Editing a nanobody against a GIY-YIG domain

The target is the GIY-YIG domain of excinuclease ABC subunit C from Gemmata.

Target sequence: MPFWNAKGYRFDVGNLPAVGGVYGILNSARSVIYVGRTEDLSRRIGEHRNNRYHCMHRYDPVSIVFEVITTEKERIIRERTLIAEYGPPCNKTC

Starting nanobody (both chains are numbered sequentially, without an antibody scheme): QVQLVESGGGLVQAGDSLRLSCAASGRTFGTKYMGWFRQALGKEREFVAVIHLSLGTTYYTDSVKGRFTISRDNAKNTVYLQMNSLKPEDTAVYYCARASLNFHIGIADDETYDYWGQGTQVTVSS

Co-folded model of the target and the binder:
């Protein structure tokens, strides 16, 4: 299943809530370039903005979509589902 | 072209059940997701449920989870919505919809869906 809602937040300045969830980083073509999970969406996006070495910065991060999920078990399952759905270039591992 | 025809709406009492049907015809090849939306009087149309036609996986809005069940019969090109334990708040016109073949995000957004039925009225009296 794809992300629930297409409403995007700006990657560079978006004010995400300080709650747990799963998120997608989108380029200007609205392609999903990275999927992650966190216990704090606000903190994690701030970390991504400040980490210039992360793969996502090579793929033009423009916007963020997210889903609020309060348990780690559900976040893990949903993150895996979203990675399988989109095959993001920055989630590829061997 | 895809045509969608809903049926099974009606007037029922709170606690009753109804089953909606959505028959798809035309160029249905490649269809991946089918969904149900509803619109109550004076409100915006809202997402209810979606099914992946091949995998059978489903997703529901919170207010219907555990009461409504979406299913499909691929041989008949038909999708169903079984509505149990109906409440007055479920009163709406129910629409069947087909997700665009090229969508990327927003499975619950009505802009994701390119073909819509005419709707069937469901009225739940208290």
């Amino acid at each position: 299943m794809p992300f629930w809602n297409a409403k995007g937040y700006r990657f560079d300045v978006g004010n995400l809530p300080a709650v747990g969830g799963v998120y997608g980083i989108l380029n200007s073509a609205r392609s999903v370039i990275y999927v992650g999970r966190t216990e704090d969406l606000s903190r994690r996006i701030g970390e991504h903005r400040n980490n210039r070495y992360h793969c996502m910065h090579r793929y033009d991060p423009v916007s963020i979509v997210f889903e609020v999920i309060t348990t780690e078990k559900e976040r893990i399952i949903r993150e895996r589902t979203l990675i399988a759905e989109y095959g993001p270039p920055c989630n590829k591992t061997c | 072209q895809v045509q969608l025809v809903e049926s099974g709406g009606g007037l029922v009492q709170a606690g009753d059940s109804l089953r909606l049907s959505c028959a798809a015809s035309g160029r249905t090849f490649g269809t991946k997701y089918m969904g149900w939306f509803r619109q109550a009087l004076g409100k915006e149309r809202e997402f209810v449920a979606v099914i992946h036609l091949s995998l059978g996986t489903t997703y529901y809005t919170d207010s219907v989870k555990g009461r409504f069940t979406i299913s499909r019969d691929n041989a008949k090109n038909t999708v169903y919505l079984q509505m149990n334990s109906l409440k007055p708040e479920d009163t709406a016109v129910y629409y069947c919809a087909r997700a665009s073949l090229n969508f990327h995000i927003g499975i619950a957004d009505d802009e994701t869906y390119d073909y819509w039925g005419q709707g069937t009225q469901v009225t739940v009296s208290s």

Every structure here is computed, and every verdict on binding comes from those models, with nothing measured.

Problem: The starting design is the first parent, meaning the best design so far, on which edits are made. What does I107->L in its CDR3 do?

Solution: It is predicted to weaken binding. Leucine moves the branch of the side chain one carbon outward, but neither parent nor variant has a reliable placement on the target, so contacts cannot explain the result.

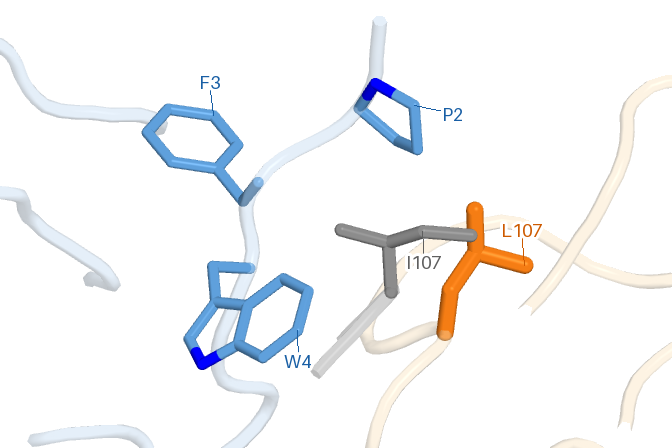
I107->L near target P2, F3 and W4, with the old side chain gray, the new one orange and target residues blue. These views use one predicted model apiece and draw its polar contacts as dashes; the text counts only contacts that most of the models share.

Problem: How does the binder fare with Y59->F + I105->E, in CDR2 and CDR3?

Solution: The calculation disfavors the pair. One edit removes a hydroxyl and the other puts a charge in place of a hydrocarbon. The binding mode remains uncertain, and neither edit can be blamed alone.

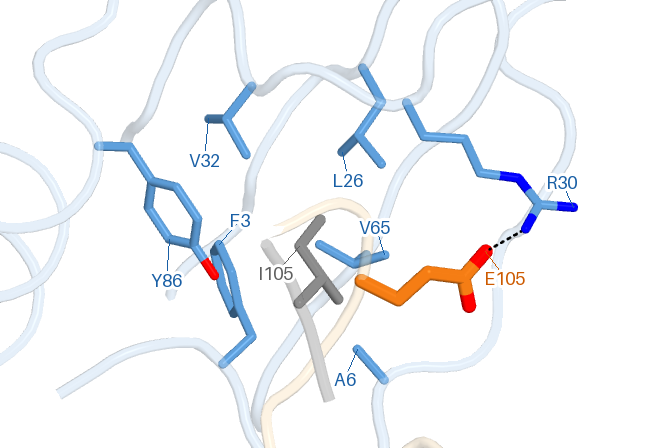
I105->E with target F3, L26, V65 and Y86.

Problem: What about an aromatic ring at the same CDR3 position, I105->F?

Solution: Predicted affinity is lower. Phenylalanine keeps the position hydrophobic and adds bulk, but there is still no dependable model of the complex to show why that hurts.

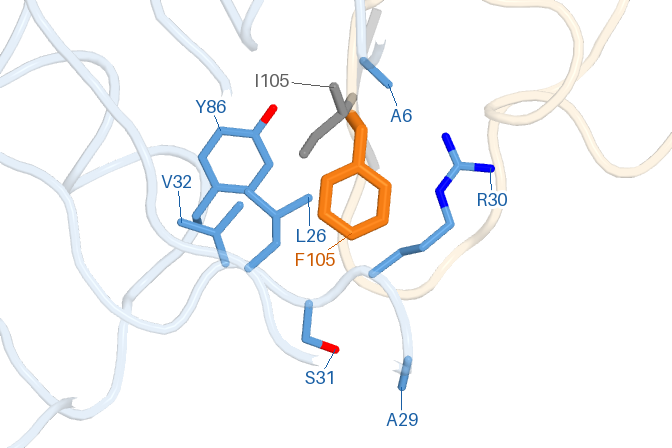
I105->F with target L26, V32 and Y86.

Problem: What follows from V50->Y in the binder's CDR2?

Solution: This variant is inferior by the score. A small branched residue becomes a large ring, and with the complex unsettled before and after, no contact accounts for the drop. The starting design remains the parent.

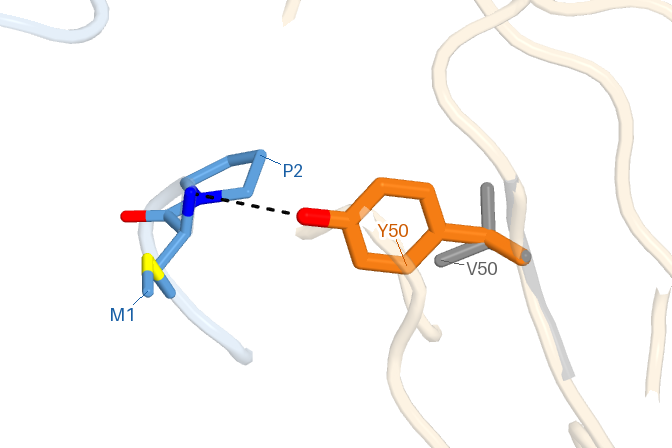
V50->Y near target M1 and P2, with the old binder laid onto the new pose.

Problem: What happens when CDR3 loses a single carbon through I105->V?

Solution: The edit is predicted to boost binding. The nanobody now takes a definite position, with its V105 against target F3 and the strand residues L26 and V65. Since isoleucine and phenylalanine gave no such arrangement, this hydrophobic patch probably has room only for a compact side chain. The variant becomes the parent.

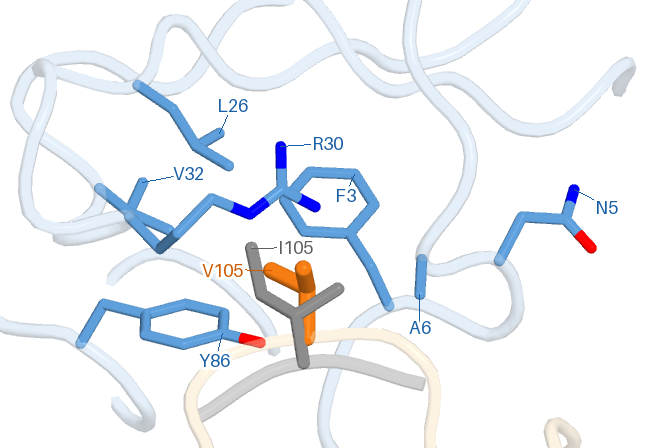
I105->V with target F3, L26 and Y86.

Problem: How does Y33->K in CDR1 compare with this parent?

Solution: Predicted affinity is far lower. The binder's Y33 lies against target M1 and P2 and hydrogen-bonds to target E85, and with lysine the model can no longer place the binder reliably. A positive charge might seem a good partner for glutamate, but a flexible chain presumably cannot replace a ring that supplies a flat packing surface and holds its hydroxyl in position.

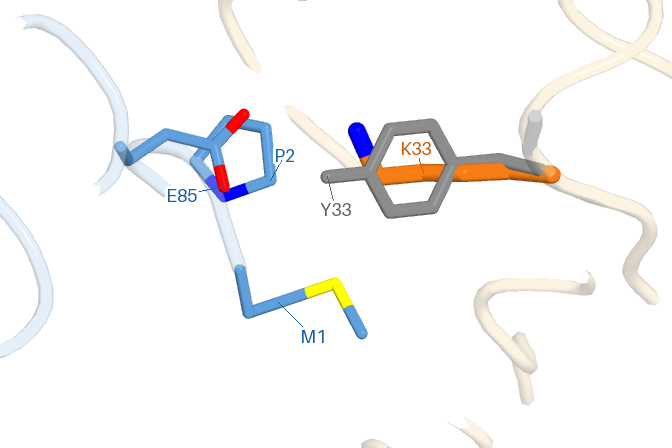
Y33->K with target M1, P2 and E85, the variant laid onto the earlier design's pose.

Problem: What is the effect of F103->H + H104->P + E111->S, all in CDR3?

Solution: The combination is favored by the calculation. Binder F103 rested on target P2, whereas H103 hydrogen-bonds to the side chain and backbone of target E85 and lies against Y86, both in a helix. Binder H104 leaned on target R30; P104 instead covers target P2 and keeps the backbone hydrogen bond to Y86. Binder position 111 has no lasting contact either way, while binder I107 gains packing on target W4.

Histidine offers polar atoms that phenylalanine lacks, and proline may stiffen the loop, though the credit cannot be divided. All three edits carry forward.

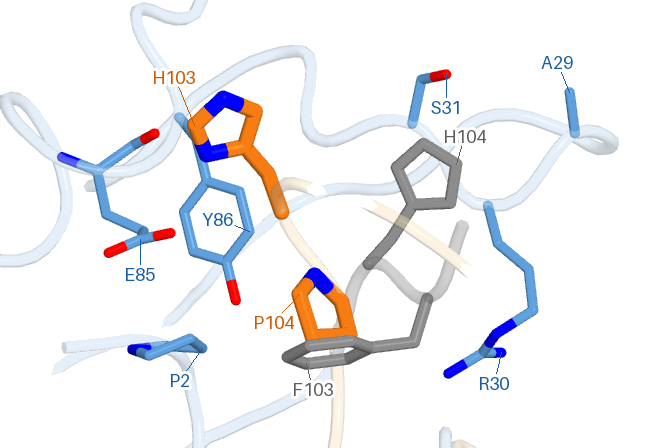
F103->H and H104->P with target P2, R30, E85 and Y86.

Problem: What comes of giving a CDR3 glycine a side chain, with G106->R?

Solution: The calculation strongly disfavors it. In the parent, binder G106 makes a backbone-to-backbone hydrogen bond with target F3, and the variant has no trustworthy docking. Such pairing brings the chains close, so arginine may lack room or be unable to take the shape that glycine allows.

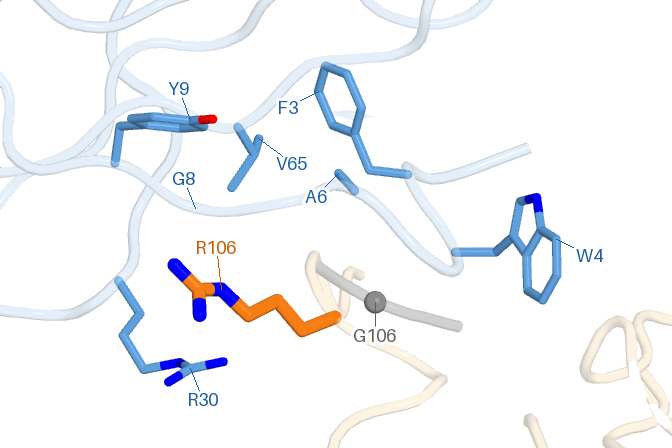
G106->R with target F3, W4 and R30.

Problem: How does the unbranched side chain of V105->M perform?

Solution: It is predicted to weaken binding greatly. Binder V105 now nestles against target L26, V65 and Y86, and methionine leaves the complex unresolved. Like isoleucine and phenylalanine, it is hydrophobic but larger than valine, which again suggests a tight limit on size.

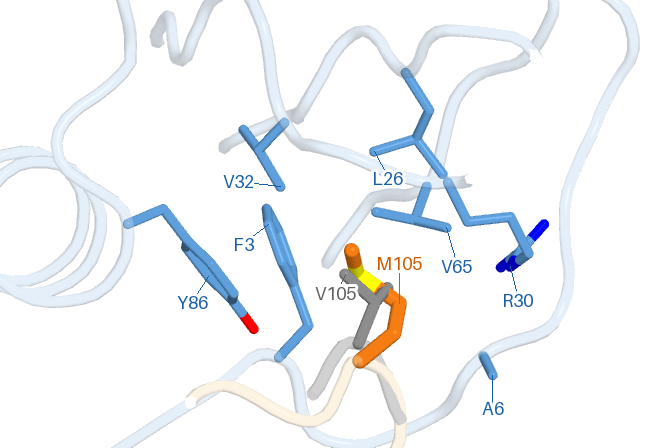
V105->M with target L26, V65 and Y86.

Problem: What does I107->L + A108->G + D109->G do to the next stretch of CDR3?

Solution: Predicted binding diminishes. The backbone hydrogen bonds from binder 107 to target F3 and W4, and from binder 108 to W4, survive. However, L107 keeps only the packing on target P2, losing that on W4, and G108 also gives up alanine's contact with W4. Binder D109 lay against target N5 and A6 and hydrogen-bonded to the A6 backbone, while G109 merely grazes W4 and A6. Binder Y33 also loses its hydrogen bond to target E85.

Backbone pairing appears to need side-chain support, and the glycines may loosen the loop, but no single edit is isolated.

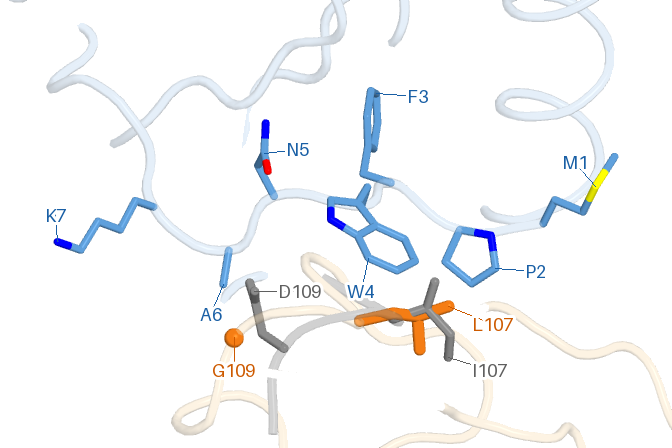
I107->L and D109->G with target P2, W4, N5 and A6.

Problem: What does I107->M do on its own?

Solution: The variant is far inferior by the score. Binder I107 packs against target P2 and W4 while its backbone pairs with F3 and W4; with methionine, no convincing complex emerges. Isoleucine branches next to the backbone, which suits an extended chain. Neither methionine nor leucine does, and that may explain why both appear in disfavored variants.

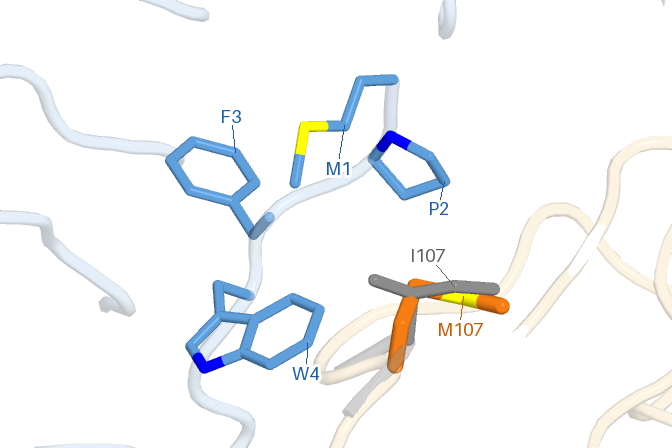
I107->M with target P2, F3 and W4.

Problem: How does the parent respond to H103->I + I107->W in CDR3?

Solution: Predicted affinity falls sharply, and the binder's placement becomes uncertain. Isoleucine at 103 has no side-chain group to replace histidine's hydrogen bonds to target E85. Tryptophan at 107 may be too large for the space beside target P2 and W4. Either edit, or both, could be responsible.

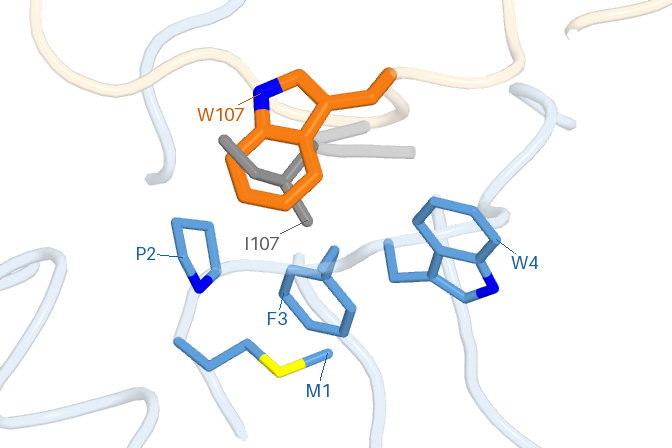
I107->W with target P2, F3 and W4.

Problem: What happens when D109->M removes a charge from CDR3?

Solution: The edit is disfavored by the calculation. Binder M109 still lies against target N5 and A6, but aspartate's hydrogen bond to the A6 backbone is gone, and binder P104 loses its contact with target P2. Glycine also lacked that bond, so this position seems to benefit from a short hydrogen-bond acceptor.

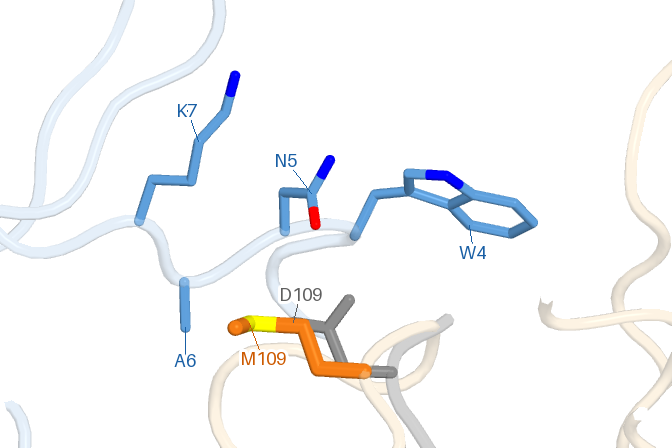
D109->M with target W4, N5, A6 and K7.

Problem: What results from Y59->W + H103->K + P104->Q, spanning CDR2 and CDR3?

Solution: Together they are predicted to diminish binding severely. In the parent, binder Y59 rests on target M1 and W4, H103 engages target E85 and Y86, and P104 touches target P2 and bonds to Y86. The variant has no settled position. A larger ring at 59 and flexible chains replacing the rings at 103 and 104 are all plausible causes.

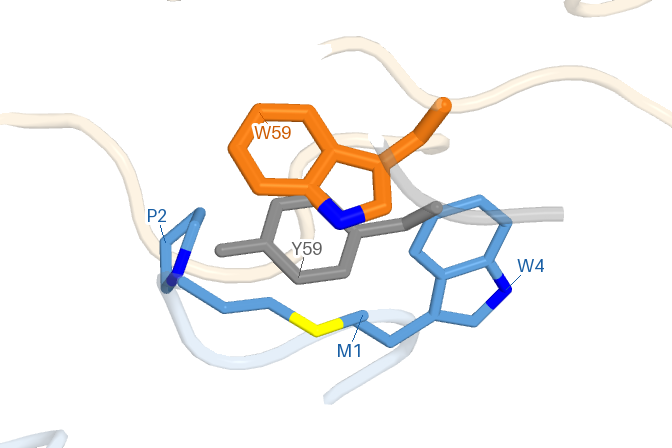
Y59->W with target M1, P2 and W4.

Problem: Where does Y59->A + N102->R, also in CDR2 and CDR3, leave the design?

Solution: It is superior by the score. Binder A59 keeps tyrosine's contact with target M1 but loses the one with W4 in this model. Binder R102, like the asparagine before it, only brushes target E85. The contacts do not explain the gain; relief of crowding or longer-range attraction to the glutamate is possible. Both edits enter the parent.

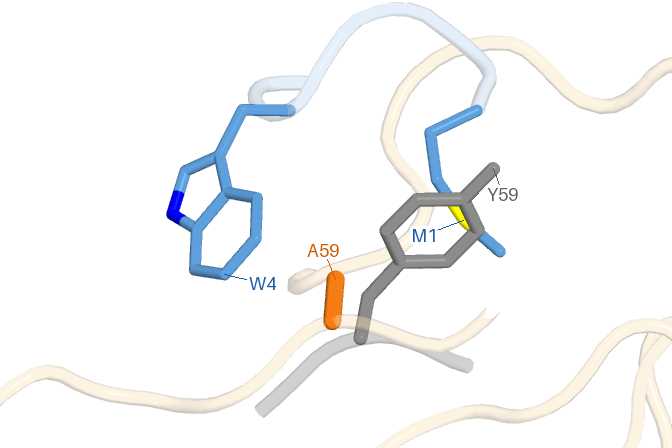
Y59->A with target M1 and W4.

Problem: What does the CDR3 edit L101->K do?

Solution: It is predicted to strengthen binding. Binder L101 had no persistent contact with the target, whereas K101 hydrogen-bonds to the backbone of target A29, in a loop. Lysine's length and terminal amine likely let it reach a carbonyl that leucine cannot use. The edit is kept.

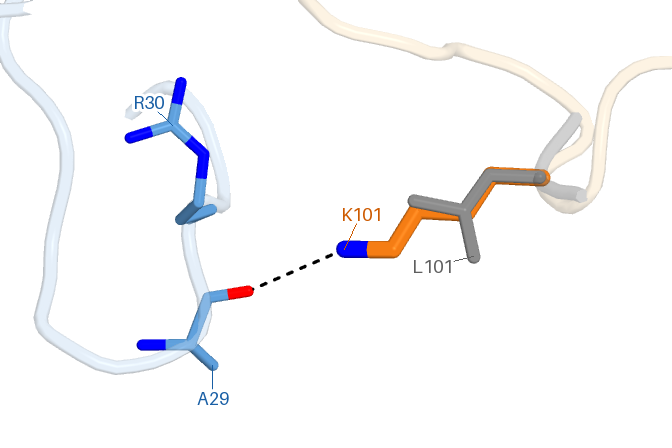
L101->K with target A29 and R30.

Problem: How does K101->S + P104->Q + A108->R, all in CDR3, compare?

Solution: Predicted affinity is much lower. Binder S101 loses the bond to target A29. Binder Q104 keeps the backbone bond to target Y86 but packs there instead of on P2, and R108 retains alanine's contacts with target W4. Although binder V105 gains contact with target F3, binder Y33 loses packing on E85, framework F47 loses target W4, and H103 loses its bond to the E85 backbone. The losses are widespread, suggesting a shifted interface that cannot be traced to one edit.

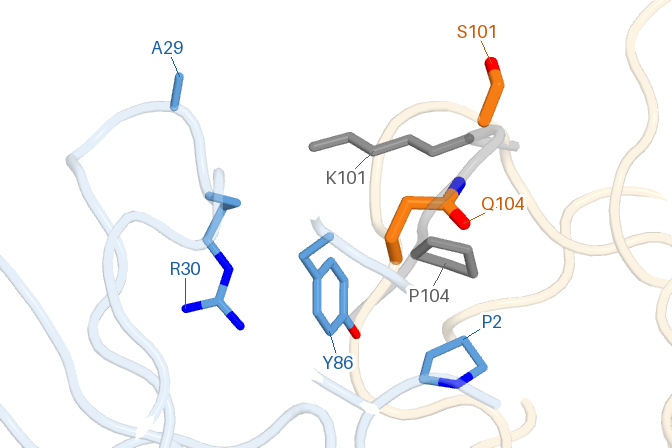
K101->S and P104->Q with target P2, A29, R30 and Y86.

The best design carries Y59->A + L101->K + N102->R + F103->H + H104->P + I105->V + E111->S. It is far superior to the start by the score, and its interface is predicted with confidence.

Final sequence: QVQLVESGGGLVQAGDSLRLSCAASGRTFGTKYMGWFRQALGKEREFVAVIHLSLGTTAYTDSVKGRFTISRDNAKNTVYLQMNSLKPEDTAVYYCARASKRHPVGIADDSTYDYWGQGTQVTVSS

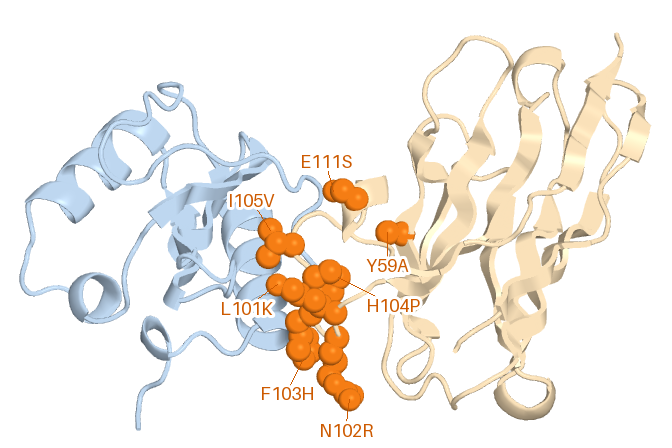
The whole final complex, with the target pale blue, the binder pale orange and side chains that differ from the start as orange spheres.

The predictions favor a binder whose CDR3 runs alongside the target's N-terminal loop, pairing backbones with F3 and W4. That stretch does best with glycine at binder 106, isoleucine at 107 against target P2 and W4, alanine at 108, and aspartate at 109 bonding to the A6 backbone. Just before it, a compact valine at 105 suits target L26, V65 and Y86.

At the target's helix, the models prefer hydrogen-bonding rings, binder Y33 and H103, facing E85, with binder P104 linking target P2 and Y86. Lysine at binder 101 adds a bond to target A29. Binder F47, V50 and A59 complete the packing around target M1 and W4, with A59 touching both in the final model.

The calculations argue against anything larger than valine at binder 105, arginine at 106, and replacing Y33, I107 or D109 with the residues tried. Variants that replace H103 or P104 also fare badly in the predictions, though always alongside other edits.